# Reading the interface between a minibinder and VapC

Our target was ribonuclease VapC, the toxin of a bacterial toxin–antitoxin pair. Its binding site was mostly helical, with hydrophobic side chains bordered by polar ones and a loop to one side. The binder was a helical miniprotein of 71 residues. All structures and outcomes here came from computation, and none was measured in an experiment.

The target sequence: MYLVDTNVISALAPSKRGGDVALIGWLDRASDALFLSTVTAAEVRAGIAKAERERSTTKAERLQAWWQSIEYLYGEKILPFDLCCAHAAGEILDAARAHQPGFADIAIAATAKAHGLTILTRNLRHFAPLGVPVHDPFQSLPG

The starting binder: MLNKKEKEKAVAAAKKVMRERGVPEKDIEESVRLLGEAGALLSPSETLELKKRLGKKLGPWMYIHIYFVLN

At the outset, the binder's first helix lay against target Val21 and Arg29, its third touched target Tyr72, and its fourth stretched from target Asp28 to Arg62. Every change was made in the binder, and each design was built on the running best and compared with it.

## Along the third helix

With Leu58Ile, the binder appeared in the model to bind the target more tightly. The leucine had made no lasting contact, and the isoleucine only grazed target Asp28, while binder Arg21 lost its hydrogen bond to the backbone of target Gly25. These contacts did not explain the gain. The design became the running best.

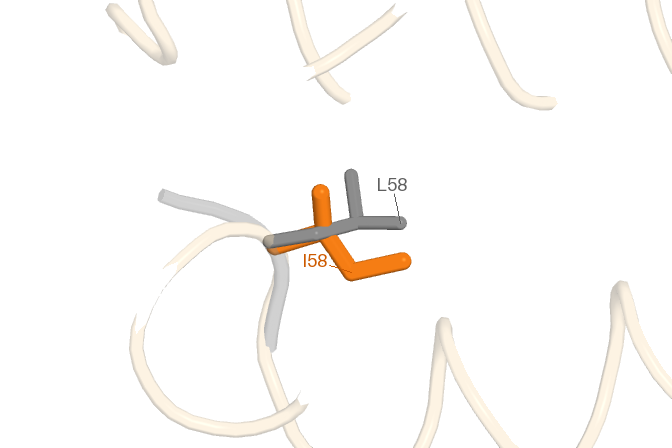
Leu58Ile is shown with the old side chain gray and the new one orange; target residues, blue in close-ups, are too distant to appear here. Here and below, any dashes link polar atoms that lie close in one sampled model; a bond that most other predictions lack is treated as absent in the text.

Our note on Pro44Ile: probably a better binder, according to the prediction. Where proline had made no steady contact, isoleucine rested against target Ala65 and Ser69. Binder Arg21 also settled against target Asp28 and Arg29, and binder Glu49 gained a hydrogen bond to target Tyr72. The added nonpolar packing may have helped, and the change was kept.

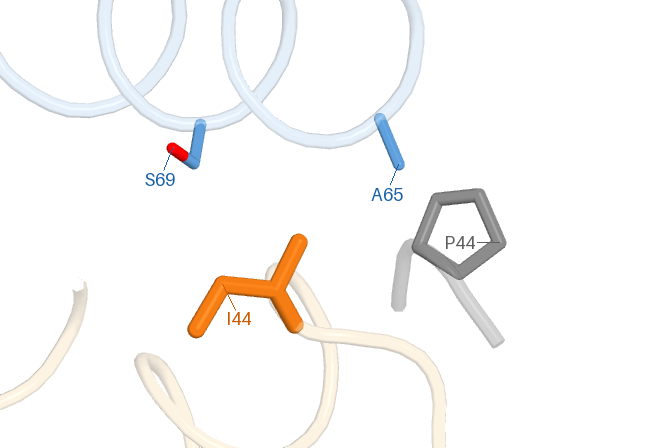
Pro44Ile is shown beside target Ala65 and Ser69, with the old binder laid onto the new pose.

Next came the binder carrying Leu34Gln + Gly36Ala + Ile44Pro + Glu49Lys, which was predicted to underperform the running best. Binder positions 34 and 36 stayed off the interface, but the packing of Ile44 disappeared, as did the hydrogen bond from Glu49 to target Tyr72. No single change could take the blame, and the set was dropped.

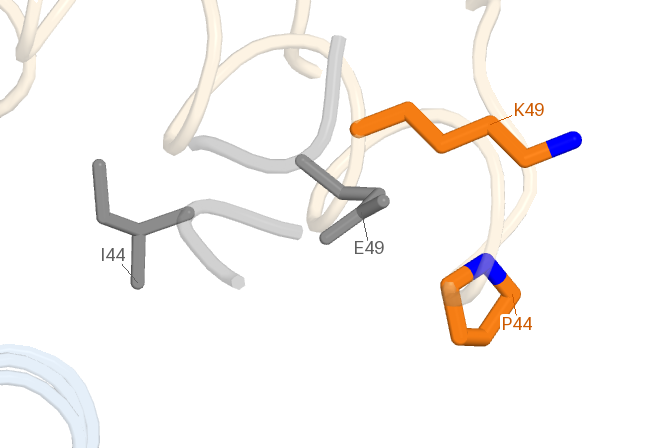
Ile44Pro + Glu49Lys is shown with the old binder laid onto the new pose and no target residue in range.

## Where the third and fourth helices met the target

With Pro60Arg introduced, the computed affinity fell sharply. Like proline, arginine touched target Leu73, and it added hydrogen bonds to target Ser31 and, through the backbone, Asp28. However, binder Ile44 came away from target Ala65 and Ser69. Proline often suits the first turn of a helix, so its rigidity may have been worth more here than the new bonds. Pro60 stayed.

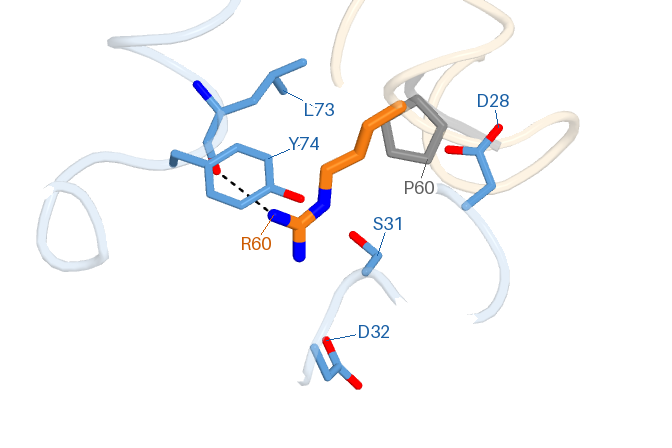
Pro60Arg is shown among target Asp28, Ser31, Asp32, Leu73 and Tyr74.

Glu49Lys alone had essentially no effect on predicted binding. Lysine leaned on target Tyr72 where glutamate had hydrogen-bonded to it, so that bond seemed dispensable. This suggested that the earlier setback involving Glu49Lys had depended on the accompanying changes. The running best stood.

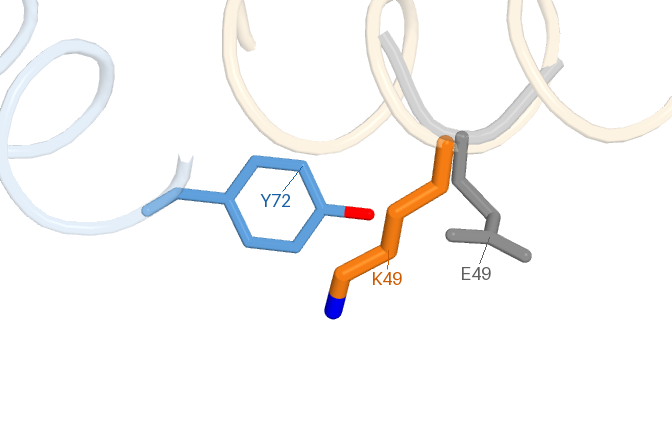
Glu49Lys is shown next to target Tyr72.

The bottom line on Pro60Ile: much poorer predicted binding. Isoleucine preserved the contact with target Leu73 and added a backbone hydrogen bond to target Asp28, while binder Arg21 lost its packing there. A charged and a hydrophobic replacement had now fared alike, which pointed toward a role for proline in shaping the backbone. Proline was again retained.

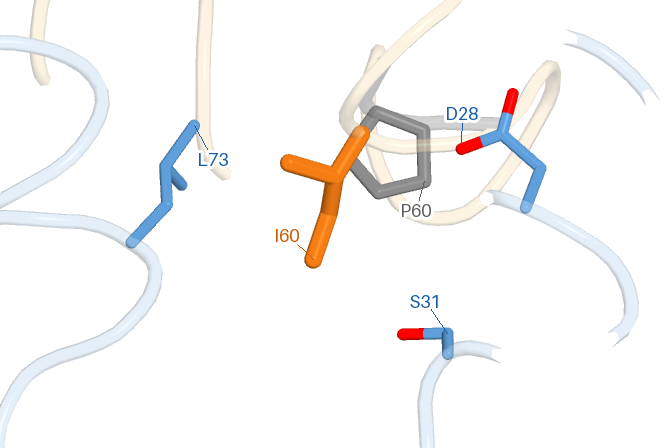
Pro60Ile is shown with target Asp28, Ser31 and Leu73.

With Trp61Asn, the modelled binder appeared to hold the target far less tightly. Tryptophan had nestled among target Leu12, Leu27, Asp28, Ile70 and Tyr74. Asparagine kept the hydrogen bonds to Asp28 and Tyr74 but lost the packing against Leu12, Ile70 and Tyr74. The likely lesson was that this hydrophobic pocket needed filling, which a small amide could not do. The tryptophan remained.

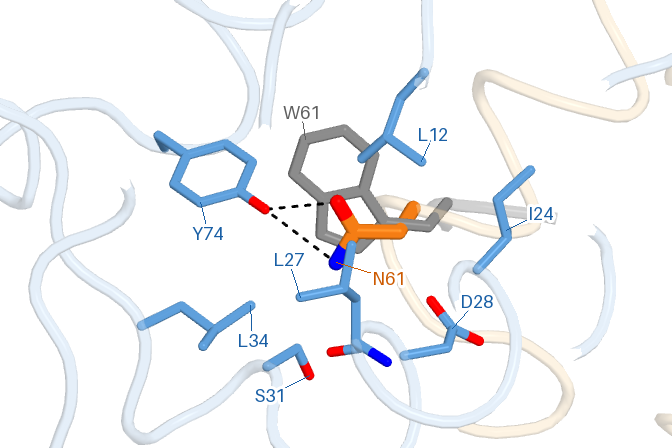
Trp61Asn is shown amid target Leu12, Ile24, Leu27, Asp28, Ser31, Leu34 and Tyr74.

For Tyr63Val, the computed verdict was probably a better binder. Neither side chain held a steady contact with the target, so the effect was presumably indirect, perhaps a shift in how the helices sat. Binder Arg21, Leu48 and Glu49 gained packing against target Gly25, Gln68 and Tyr72 respectively, while binder Ile44 left target Ala65 and Ser69. This became the running best.

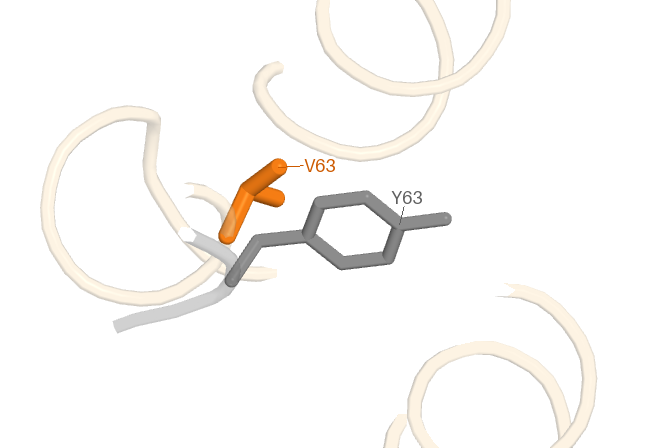
Tyr63Val is shown with no target residue near enough to draw.

## The flanking helices and the loop contacts

Then came the binder carrying Arg21Thr + Leu48Asn + Ile58Asn + Gly59Asn, which fell far short of the running best in predicted binding. Binder Thr21 lacked arginine's salt bridge to target Asp28, and binder Asn48 kept target Tyr72 but lost Gln68 and Ser69. Binder positions 58 and 59 still only brushed Asp28. Lost charge pairing and lost packing could both have contributed, and the design was set aside.

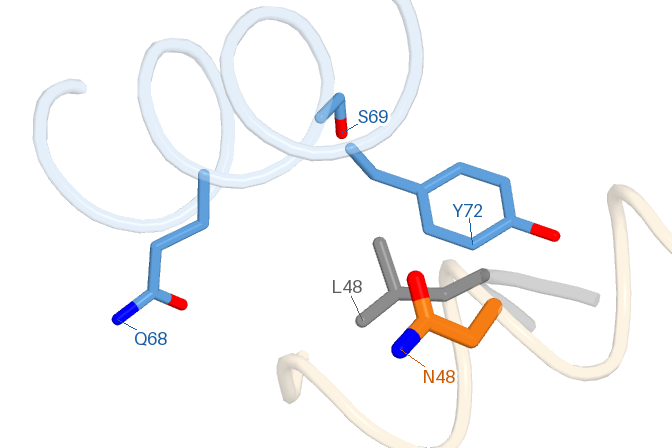
Leu48Asn is shown facing target Gln68, Ser69 and Tyr72.

With Lys51Arg + Ile58Val + Gly59Asp + Asn71Asp introduced, predicted affinity dropped steeply. Beforehand, binder Lys51 had hydrogen-bonded to target Ser69, and binder Asn71 had made a backbone hydrogen bond to target Arg62. The variant could not be placed reliably on the target, so its contacts were unknown. Repulsion between binder Asp59 and target Asp28 was only a possibility. None of these changes was kept.

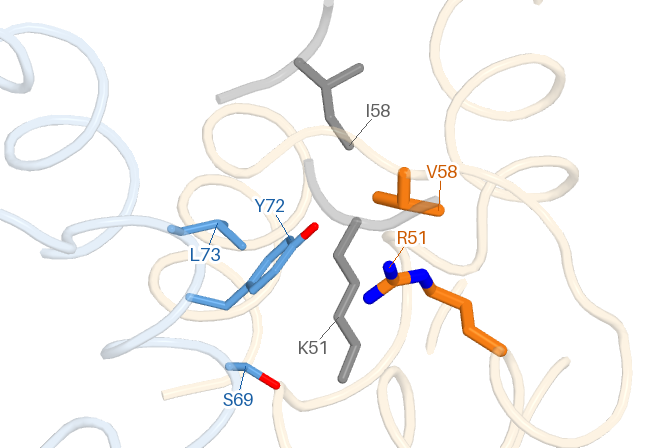
Lys51Arg + Ile58Val is shown with target Ser69, Tyr72 and Leu73, the variant laid onto the earlier design's pose.

Leu2Met + Ile44Pro + Glu49Lys + Lys51Leu improved predicted binding. Binder Met2 reached target Gly18 as well as Lys16, and binder position 51 traded its hydrogen bond to target Ser69 for hydrophobic contact with Leu73. Binder Ile44 had by now been only skimming target Gln68, which may explain why proline was affordable this time. The hydrogen bonds from binder Glu49 to target Tyr72 and from binder Trp61 to target Tyr74 were lost. The whole set was carried forward.

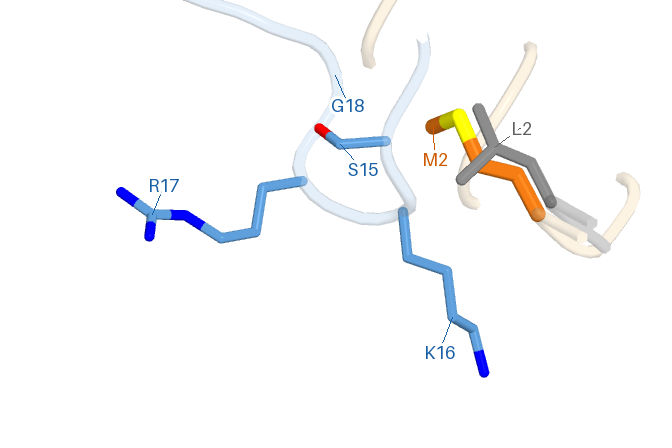
Leu2Met is shown beside target Ser15, Lys16, Arg17 and Gly18.

The upshot of Leu51Ala: poorer binding in the model. Alanine scarcely reached target Leu73, against which leucine had packed, and binder Met2 slipped off target Gly18. This suggested that a nonpolar side chain at binder position 51 needed enough length to meet its partner. Leu51 stayed.

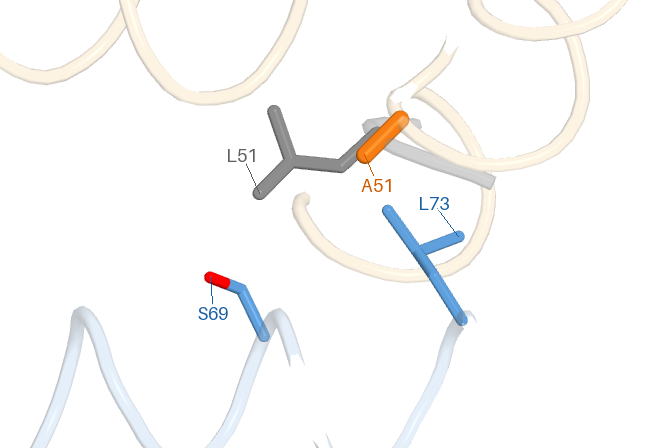
Leu51Ala is shown with target Ser69 and Leu73.

With Lys52Phe, the binder was predicted to bind about as tightly as before. Lysine had lain against target Tyr72 and Leu73, presumably using the hydrocarbon part of its side chain, whereas phenylalanine met only Tyr72. An aromatic ring offered no evident advantage and was not adopted.

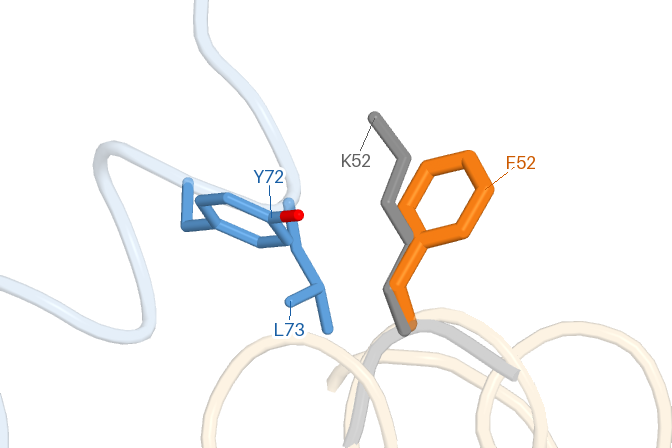
Lys52Phe is shown against target Tyr72 and Leu73.

## Across the helical face and out to the amino terminus

Our note on Val17Met + Leu48Ala + Ile64Ser + Phe68Ser: by prediction, probably a far worse binder. Binder Met17 still touched target Val21, but binder Ala48 retained only target Tyr72. Binder Ser64 hydrogen-bonded to target Ser69 while giving up Ile70 and Leu73. Binder Ser68 kept target Trp66 but lost Pro14, Ala65 and the backbone bond to Arg62. Removing so much hydrophobic bulk probably did the damage, though the individual shares could not be separated. The design was discarded.

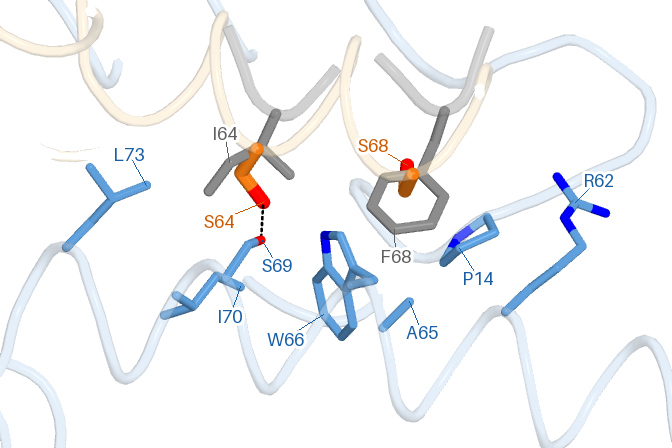
Phe68Ser + Ile64Ser is shown with target Pro14, Arg62, Ala65, Trp66, Ser69, Ile70 and Leu73.

We then had the binder carrying Met2Leu + Leu34Gln + Ser45Glu + Thr47Ile, which roughly matched the running best in computed binding. Binder Leu2 only brushed target Arg17 and Gly18, and the other changed positions had no stable contact before or after. Binder Trp61 regained its hydrogen bond to target Tyr74. Methionine's closer fit to the loop therefore seemed nonessential, at least in this combination. The running best was unchanged.

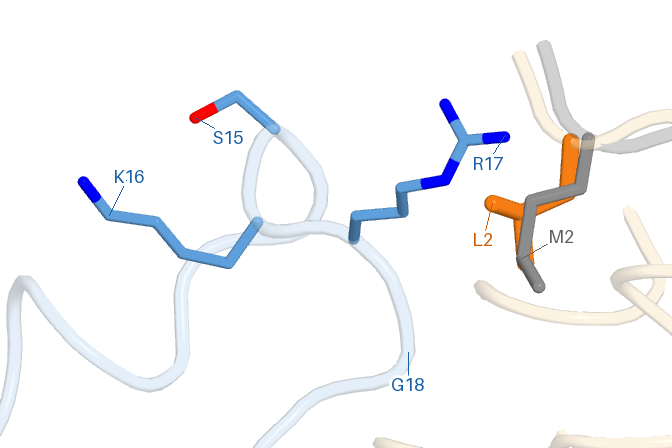
Met2Leu is shown near target Ser15, Lys16, Arg17 and Gly18.

With Met62Pro introduced, the expected affinity fell. Methionine had covered target Ile24 and made a backbone hydrogen bond to Asp28; proline simply rested against Asp28. Proline has no backbone amide hydrogen to donate, which plausibly explained the missing bond. The binder's first helix also seemed to shift, as its Val17 left target Val21 for Asp28 and Arg29. Met62 was retained.

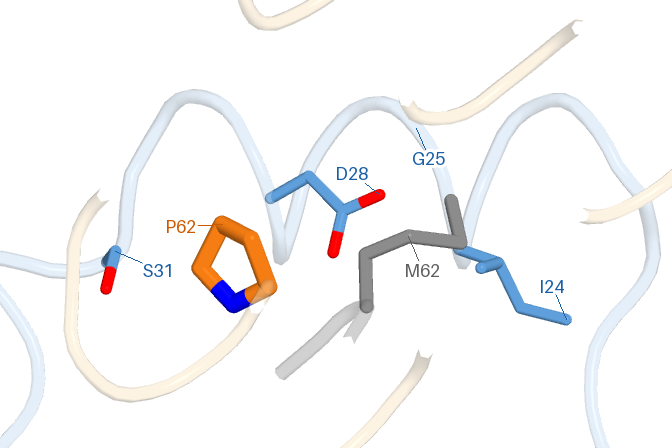
Met62Pro is shown with target Ile24, Gly25, Asp28 and Ser31.

Ala13Ser made no appreciable difference to modelled binding. Both small side chains sat against target Val21, so this spot apparently tolerated a hydroxyl group without rewarding it. The running best kept its alanine.

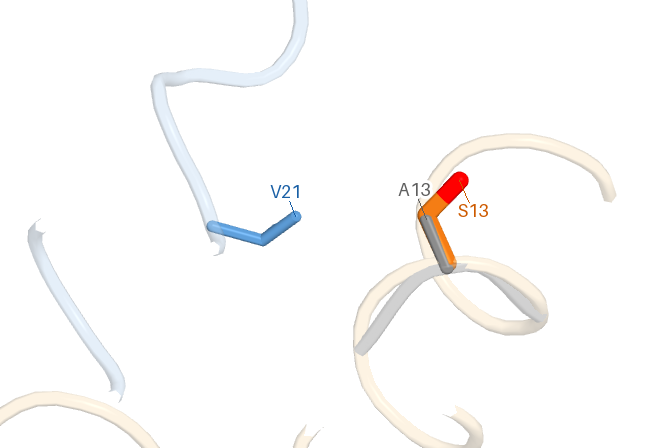
Ala13Ser is shown beside target Val21.

The bottom line on Met1Asp: predicted binding was essentially unaffected. Methionine had only glancing contact with target Lys16 and Arg62, and aspartate merely grazed Lys16. The opposite charges formed no salt bridge, perhaps because the chain end was mobile. The change was not taken up.

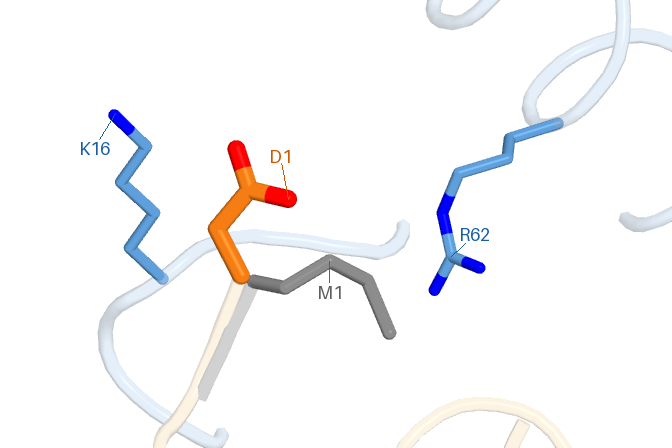
Met1Asp is shown with target Lys16 and Arg62.

## The interface as a whole

The best design overall was the one produced by Leu2Met + Ile44Pro + Glu49Lys + Lys51Leu. Its net difference from the start was Leu2Met + Glu49Lys + Lys51Leu + Leu58Ile + Tyr63Val. It ranked far above the start in predicted binding, and its interface was modelled with confidence.

Its sequence: MMNKKEKEKAVAAAKKVMRERGVPEKDIEESVRLLGEAGALLSPSETLKLLKRLGKKIGPWMVIHIYFVLN

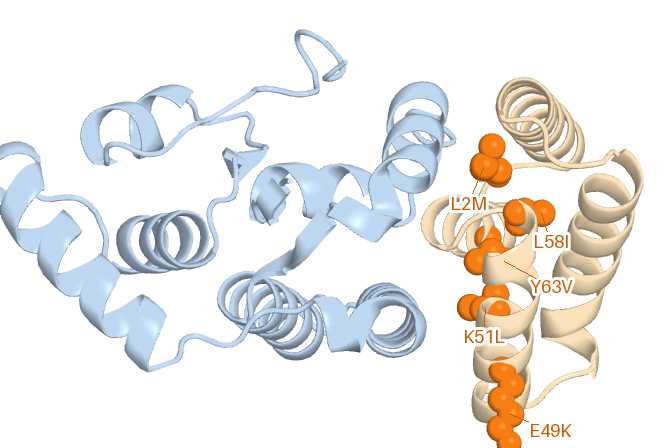
The whole final complex is shown with the target pale blue, the binder pale orange, and side chains that differ from the start as orange spheres.

So what did this target want? The predictions favored large hydrophobic side chains on the binder's fourth helix. The clearest case was Trp61, in the pocket lined by target Leu12, Leu27, Ile70 and Tyr74. Binder Met62 covered target Ile24, while binder Ile64 and Phe68 extended the surface to target Leu73 and Trp66, although those two were changed only within a group.

On the flanks, the predictions favored leucine over alanine at binder position 51, against target Leu73. Grouped changes also supported binder Leu48 against target Tyr72, and a long, positive Arg21 to pair with target Asp28. Binder Ile58 and Val63 were preferred despite little or no direct contact, whereas positions 1, 13, 49 and 52 tolerated the alternatives tried.

What the predictions disfavored was replacing binder Pro60, putting proline at position 62, and exchanging large hydrophobic side chains for small polar ones, even when hydrogen bonds survived or new ones appeared.